The target is N-(5'-phosphoribosyl)anthranilate isomerase from Fructilactobacillus lindneri: MTKIKICGLQTLADVKKCNAIEPDLVGFVFAKSPRQLNFRMAQALRNQLKSEIISVGVFVNTPIGKIQSLVQADIISQVQYYGKLTNEKINDLHQFDARVIQVVSNESEIKQAADAVMFDKSRGRGLIPDHFNVPQTTKSTYLSGGITTKNVVKAIQETHPDVVDVSSGSETNGEKDFTKMQRLTNLVHKFKEKNNEY

The starting binder is a nanobody (VHH): QVQLVETGGGLVQAGGSLRLSCAASGNTLSFSRQGWYRQAPGKQRELVAAISSGGGTYYADSVQGRFTISRDNAKNAVYLQMNSLTPEDTAVYFCNAKNFRDWSSILLYRYWGQGTQVTVSS

Computed backbone of the complex, before any changes:
């Protein structure tokens, strides 16, 4: 059963929408971007978010010590990482009970210690691809990059990911759009292979 | 299936101490992270202290040096020793546990106790 992650929460209004819609995961962005949060902002959002919703921190080449402080404060429990990782850095995060989602371009980059892999052809830019694919792996898979209400069913059908990740595809004019978020979540949660339906 | 029960709350004078206990029942051997939150009237629930599966600890700035979290895996219990209490520590204290399922799952289950009242008189 494919899960949905809605990434790029910035405001308490975004959290309120997520509490009503109940996506499986949300993303807090700590990398440089229009959606960037600092520690205090992310803490305020986490405190209002339903405890059942998993919060994922999004990082680009961020020092592990800064990531550890966010995990230690219970702001995030999973780490989505763009950039160079080693098994040793991942194991350090495991000591604080964080799960690591390694963002990769291909199978050869995958670190044995990673808990999941994310394939993001847009490299965090949200560009809509012509086709979705994921590397071959036994690890849990996250699919990201250009996912919208119009293509999410196709993306799942083509790649069979464990999680689909949506950021800009859940927004209108740069703001989280409740109708799009609800539609995306419904499409993912109700997805079934038509050839296997009864 | 998993139940968390807090004990040890009560009324204490400023400068005093309390020890909170959180007993867990059910299958608790898979808990990854356990902690204590508190919520004062009219305020948001905040993390006070946590202990990871690796034994590392976290304390909020407001309690650093005064509170100590500990865990007894044999008894399935987590403790919060609270020293040098002030009226600002008055809150309902909640025990919390997180659980990762098997290797094929990245879902985090959260379990909460019902809470225990701590009241610090001036």
């Amino acid at each position: 059963m494919t899960k949905i992650k809605i990434c790029g929460l910035q405001t308490l209004a975004d959290v309120k929408k997520c509490n009503a819609i109940e996506p499986d995961l949300v993303g807090f962005v700590f990398a440089k971007s229009p959606r960037q949060l600092n520690f205090r902002m992310a803490q305020a959002l986490r405190n209002q978010l339903k405890s059942e919703i998993i919060s994922v921190g999004v990082f680009v080449n961020t020092p592990i010590g800064k990531i550890q402080s966010l995990v230690q404060a219970d702001i995030i429990s999973q780490v989505q990482y763009y950039g160079k990782l080693t098994n040793e850095k991942i194991n350090d995060l495991h000591q604080f009970d964080a799960r690591v989602i390694q963002v990769v371009s291909n199978e050869s980059e995958i670190k044995q210690a990673a808990d999941a892999v994310m394939f993001d052809k847009s490299r965090g830019r949200g560009l809509i691809p012509d086709h979705f694919n994921v590397p071959q792996t036994t690890k849990s898979t996250y699919l990201s990059g250009g996912i919208t209400t119009k293509n999410v069913v196709k993306a799942i059908q083509e790649t069979h990911p464990d999680v689909v990740d949506v950021s800009s595809g859940s927004e209108t004019n740069g703001e989280k759009d409740f109708t799009k978020m609800q539609r995306l979540t419904n499409l993912v949660h109700k997805f079934k292979e038509k050839n296997n339906e009864y | 299936q998993v139940q968390l029960v807090e004990t040890g709350g009560g009324l204490v004078q400023a400068g005093g101490s309390l020890r909170l206990s959180c007993a867990a029942s059910g299958n608790t051997l898979s808990f990854s992270r356990q902690g204590w939150y508190r919520q004062a009237p009219g305020k948001q629930r905040e993390l006070v202290a946590a202990i990871s599966s690796g034994g590392g600890t976290y304390y909020a700035d407001s309690v650093q040096g005064r509170f100590t979290i500990s865990r007894d895996n044999a008894k399935n219990a987590v403790y919060l020793q609270m020293n040098s209490l002030t009226p600002e520590d008055t809150a309902v204290y909640f025990c919390n546990a997180k659980n990762f399922r098997d290797w094929s799952s990245i879902l985090l289950y959260r379990y909460w106790g019902q809470g225990t009242q701590v009241t610090v008189s001036s």

The site includes a helical patch of the target around Q72, A73, Q95 and F96, the acidic loop residues D74 and D97, and strand residues such as I54, R99 and Y142. The binder's CDR2 covers the helical patch, CDR1 meets the aspartates, and CDR3 reaches across to the strands, with further contacts from the framework. Numbering is sequential along each chain and follows no antibody scheme. All structures and binding effects here come from computation, not experiment. Each candidate is made from, and compared with, the parent sequence, meaning the best design so far.

The replacement S52->Q in CDR2 ranks lower than the starting sequence. Serine hydrogen-bonds to the backbone of target Q95 and rests against target F96, whereas glutamine has no well-defined placement in the model. The longer side chain probably fits poorly this close to the target backbone, and S52 stays.

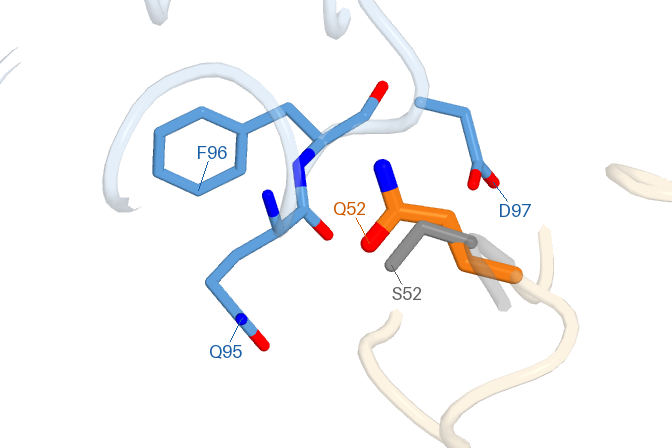
S52->Q beside target Q95, F96 and D97, with the old side chain in gray, the new one in orange and target residues in blue. These views use one predicted model apiece and draw its polar contacts as dashes; only those that persist from model to model count as bonds in the text.

With G54->L, also in CDR2, predicted binding is reduced. Glycine only grazes target Q95, while leucine lies against it, so the contacts do not explain the loss. The loop may need glycine's backbone freedom here.

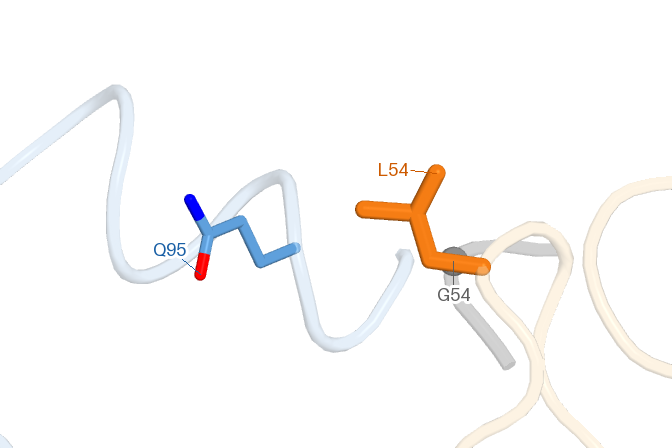
G54->L next to target Q95.

G56->F improves predicted binding. Glycine at this CDR2 position has no lasting contact with the target, but the phenyl ring settles against target Q95 and F96, and the backbone of binder T57 gains a hydrogen bond to target Q72. Covering an aromatic surface with another ring is a likely source of the gain. This candidate becomes the parent sequence.

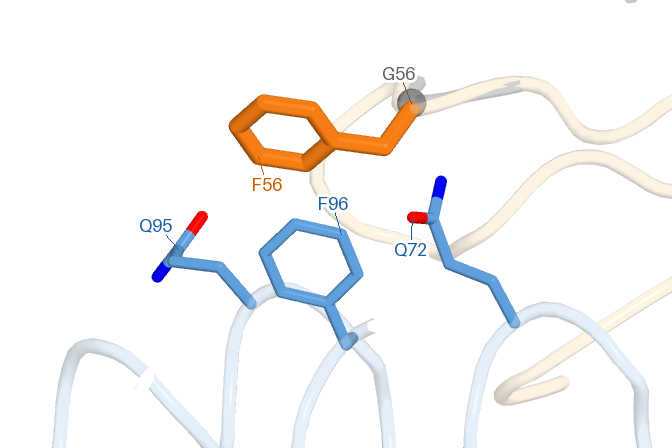
G56->F with target Q72, Q95 and F96.

At the same position, F56->N ranks lower. Asparagine still touches target F96 and forms a hydrogen bond to the backbone of target Q95. That bond apparently does not make up for losing the broad nonpolar face of the ring, and F56 is kept.

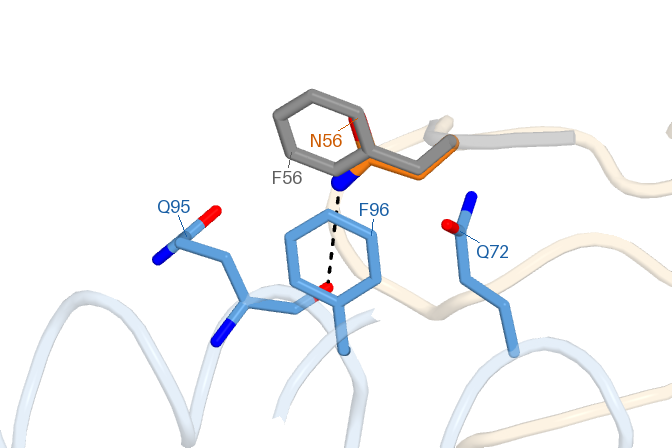
F56->N with target Q72, Q95 and F96.

In CDR3, L108->I leaves predicted binding essentially unchanged. Leucine sits against target I54, while isoleucine only brushes target I54, S77 and Q78. Packing of binder R33 against target Q72, and of binder L107 against target K3, is also lost. The ranking does not reflect these thinner contacts, and the parent sequence keeps L108.

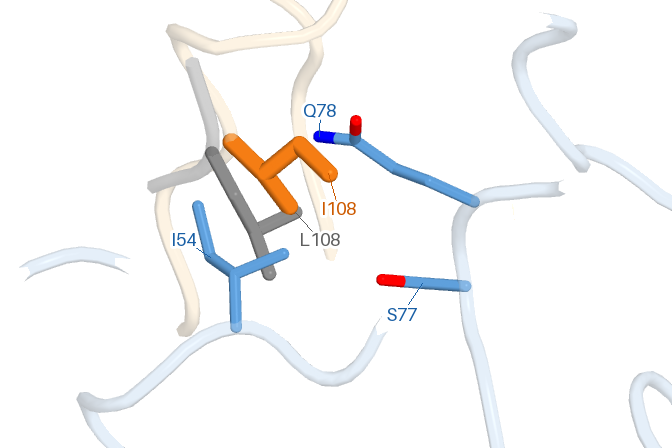
L108->I near target I54, S77 and Q78.

The candidate with F100->W in CDR3 ranks higher. In the parent sequence, phenylalanine leans on target R99. Tryptophan spreads over target S77, Q78 and R99 and hydrogen-bonds to the backbone of target D97, although binder L107 loses its packing against target K3. The indole seems to suit this polar surface because it combines a larger face with an NH donor. W100 is carried forward alongside F56.

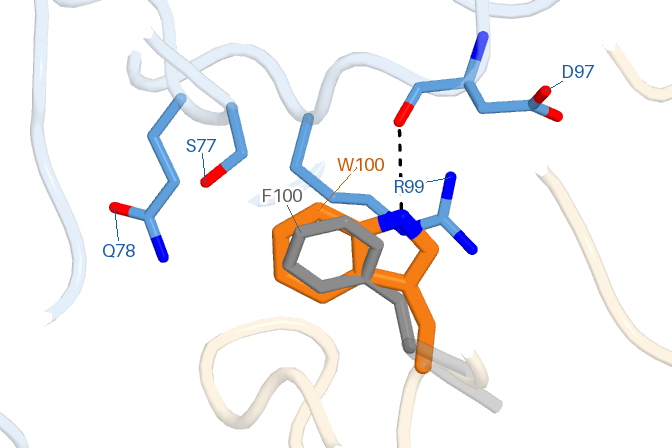
F100->W among target S77, Q78, D97 and R99.

F56->Y ranks about level with the parent sequence. Tyrosine covers target Q95 and F96 just as phenylalanine does. Taken with the glycine and asparagine results, this suggests that the ring is what matters and that a hydroxyl adds little. F56 remains.

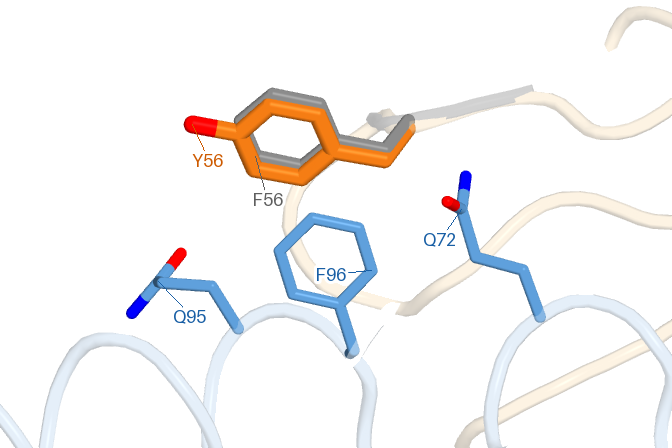
F56->Y with target Q72, Q95 and F96.

Predicted binding is greatly reduced by S52->R. Arginine stays against target F96, but its hydrogen bond goes to the backbone of that residue, where serine's goes to target Q95. Next door, binder S53 loses its backbone and side-chain hydrogen bonds to target D97, and binder R33 no longer rests on that aspartate. New bonds from binder S32 and W100 to D97, and contact between binder I106 and target S140, do not compensate. As with glutamine, the likely problem is a long side chain in a space suited to serine.

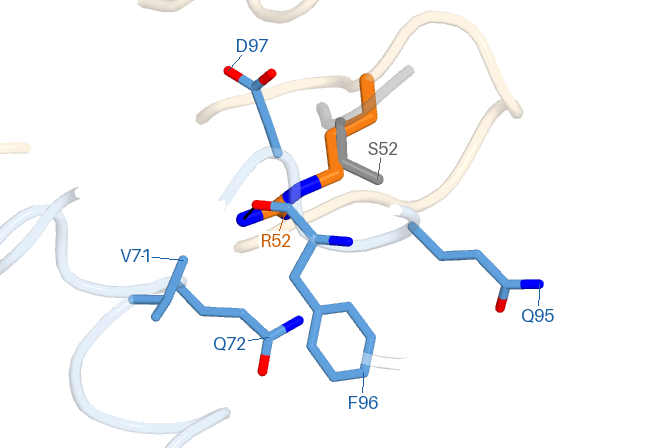
S52->R with target V71, Q72, Q95, F96 and D97.

S104->R in CDR3 makes no appreciable difference to the ranking. Either residue hydrogen-bonds through its backbone to target S140, and arginine adds a salt bridge to target D162. Charge pairs exposed to water often yield little net energy, which may be the case here. The replacement is not kept.

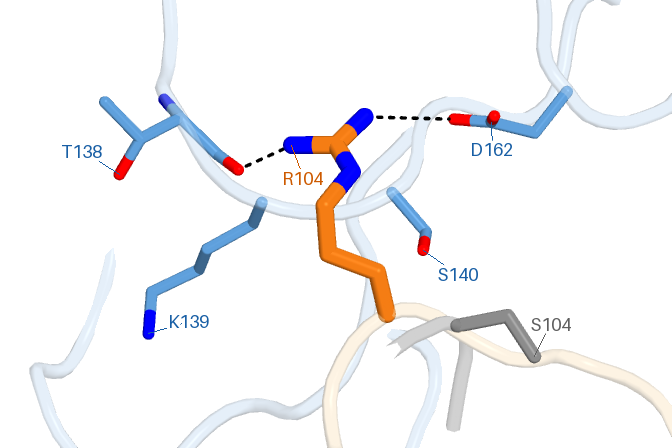
S104->R near target T138, K139, S140 and D162.

Back in CDR2, S53->M ranks lower. Serine holds target D97 with hydrogen bonds from its backbone and its hydroxyl, while methionine finds no stable contact. Binder S32 and W100 gain bonds to the D97 side chain, and W100 gives up its bond to the D97 backbone. A small hydroxyl appears to be a better partner for this carboxylate than a long nonpolar chain, and S53 stays.

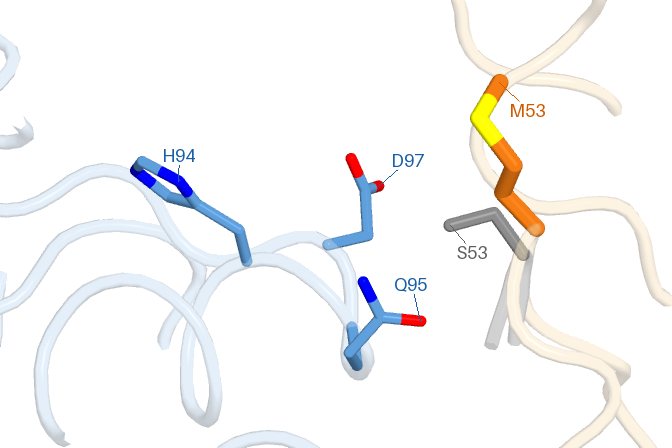
S53->M beside target H94, Q95 and D97.

With K98->R in CDR3, predicted binding is improved. Lysine forms a salt bridge with target D74. Arginine's wider guanidinium group spans target D74 and D97 and also hydrogen-bonds to the D97 backbone. Nearby, binder S32 trades packing for a hydrogen bond to D97 and binder W100 gains one, while binder S53 loses its backbone bond to D97 and binder S52 its packing against target F96. Bridging the aspartates looks favorable, but with so much shifting, the cause of the gain is uncertain. R98 enters the parent sequence.

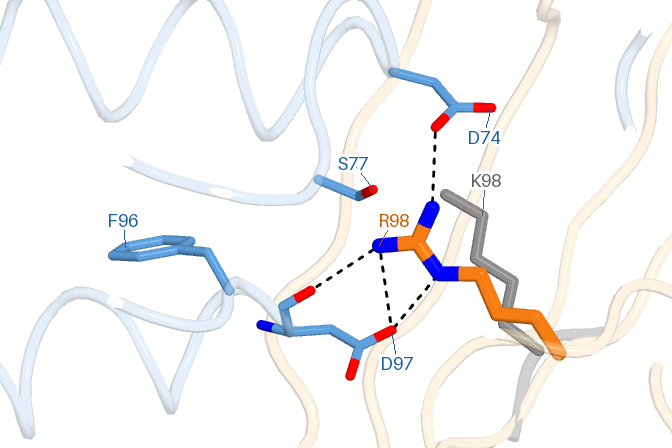
K98->R with target D74, S77, F96 and D97.

R98->L leaves predicted binding about the same. Leucine makes no salt bridges and only skims target D74. Binder S32 and W100 lose their hydrogen bonds to the side chain of target D97, but S32 packs there again, the backbone of binder R33 bonds to D97, and binder Q44 bonds to target Q48. Positive charge at position 98 thus seems dispensable, perhaps because other contacts compensate, and salt bridges alone are a doubtful explanation for arginine's advantage over lysine. R98 is retained.

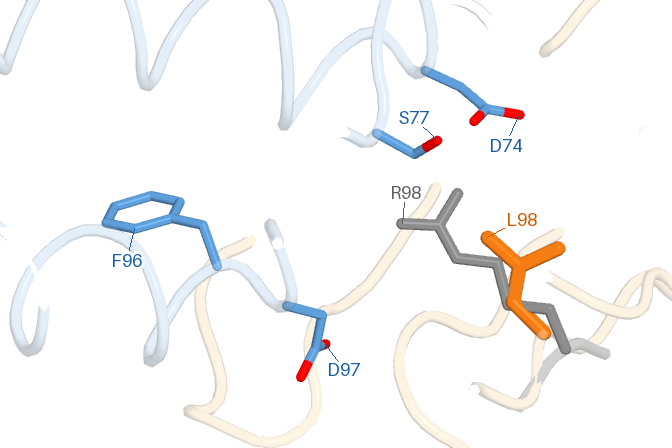
R98->L with target D74, S77, F96 and D97.

The L108->V candidate ranks lower. Valine scarcely reaches target I54, on which leucine rests. Binder R98 also loses its salt bridge and hydrogen bond to target D97, and binder S32 goes from hydrogen bonding to packing there. The backbone of binder R33 gains a bond to D97, and binder S52 regains contact with target F96. Isoleucine also loosens the I54 contact yet is tolerated in an earlier parent sequence, so the cost may come from valine's smaller size or from the changes around D97. L108 stays.

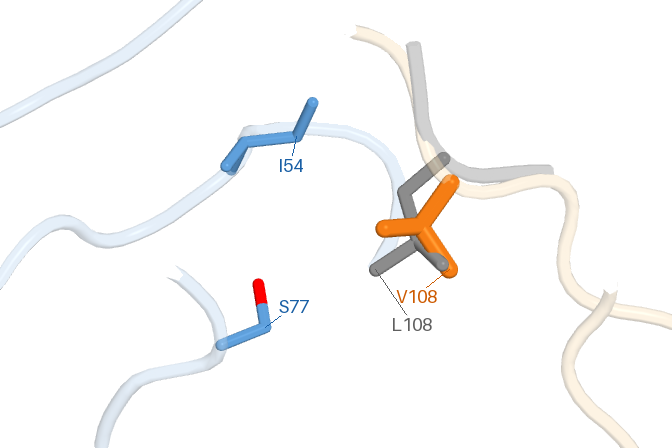
L108->V near target I54 and S77.

R98->P ranks far lower. Arginine's links to target D74 and D97 vanish, and proline makes no persistent contact in their place. Binder W100 comes away from target S77 and Q78, and binder S32 loses its hydrogen bond to D97, though binder R33 and S52 pick up contacts. Since leucine does without the charge, the more likely cause is that proline, with its constrained backbone and missing NH, distorts the base of CDR3 and displaces W100. The parent sequence stands.

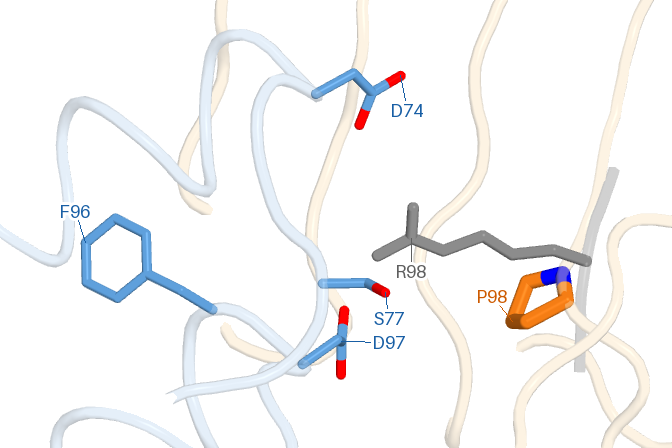
R98->P with target D74, S77, F96 and D97.

The combination Y58->F + R98->H + L107->I improves predicted binding. In CDR2, F58 lies against target Q72 and A73 as tyrosine does. In CDR3, H98 gives up arginine's salt bridges and only lightly touches target D74, while I107 packs against target K3, where leucine merely grazes target K3 and I54. Binder R33 gains packing against D74 and a backbone hydrogen bond to target D97. Binder S32 and W100 lose their bonds to the D97 side chain, with S32 packing there instead. None of these replacements is tested alone, so the credit cannot be divided, and all are carried forward.

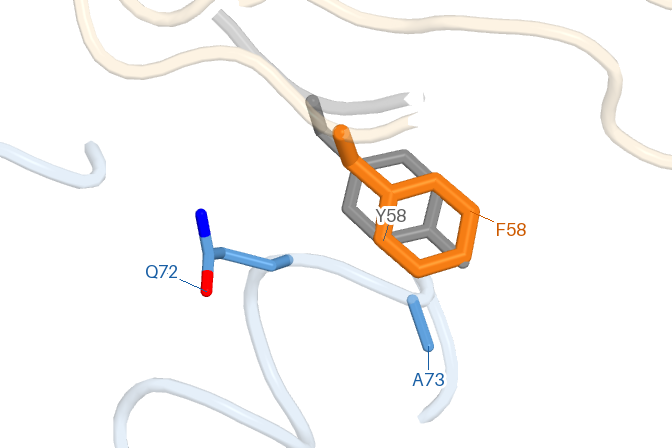
Y58->F beside target Q72 and A73.

That candidate is the best overall. It differs from the start by G56->F + Y58->F + K98->H + F100->W + L107->I, ranks far higher, and has a confidently predicted interface.

Its sequence is: QVQLVETGGGLVQAGGSLRLSCAASGNTLSFSRQGWYRQAPGKQRELVAAISSGGFTFYADSVQGRFTISRDNAKNAVYLQMNSLTPEDTAVYFCNAHNWRDWSSIILYRYWGQGTQVTVSS

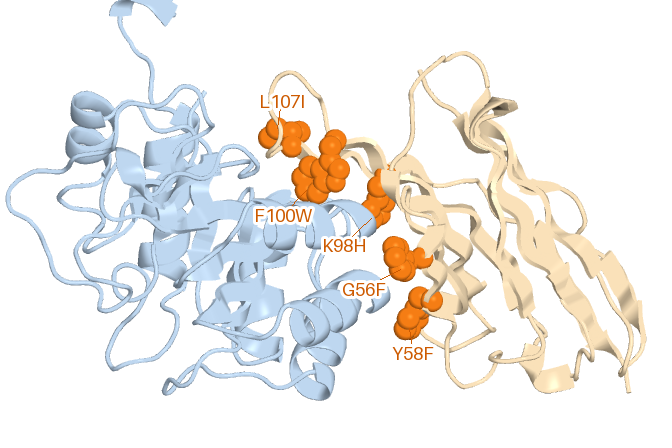
The whole final complex, with the target in pale blue, the binder in pale orange and the side chains that differ from the start as orange spheres.

For this target, the predictions favor aromatic side chains at binder positions 56 and 100: phenylalanine or tyrosine at 56 against target Q95 and F96, and tryptophan at 100 across target S77, Q78 and R99, with a hydrogen bond to the backbone of target D97. They favor keeping binder S52, S53 and G54 small, with the serines bonding to target Q95 and D97, and keeping a leucine-sized hydrophobic residue at 108 near target I54. Binder R33, Y37 and R110 engage target D74 in the final model, though none is varied.

Binder position 98 need not be charged despite its acidic neighbors, since leucine does as well as arginine. Histidine there is supported only together with F58 and I107. The predictions disfavor long side chains at binder positions 52 to 54, asparagine at 56 and valine at 108, and most strongly arginine at 52 and proline at 98. An added salt bridge from binder position 104 to target D162 brings no predicted benefit.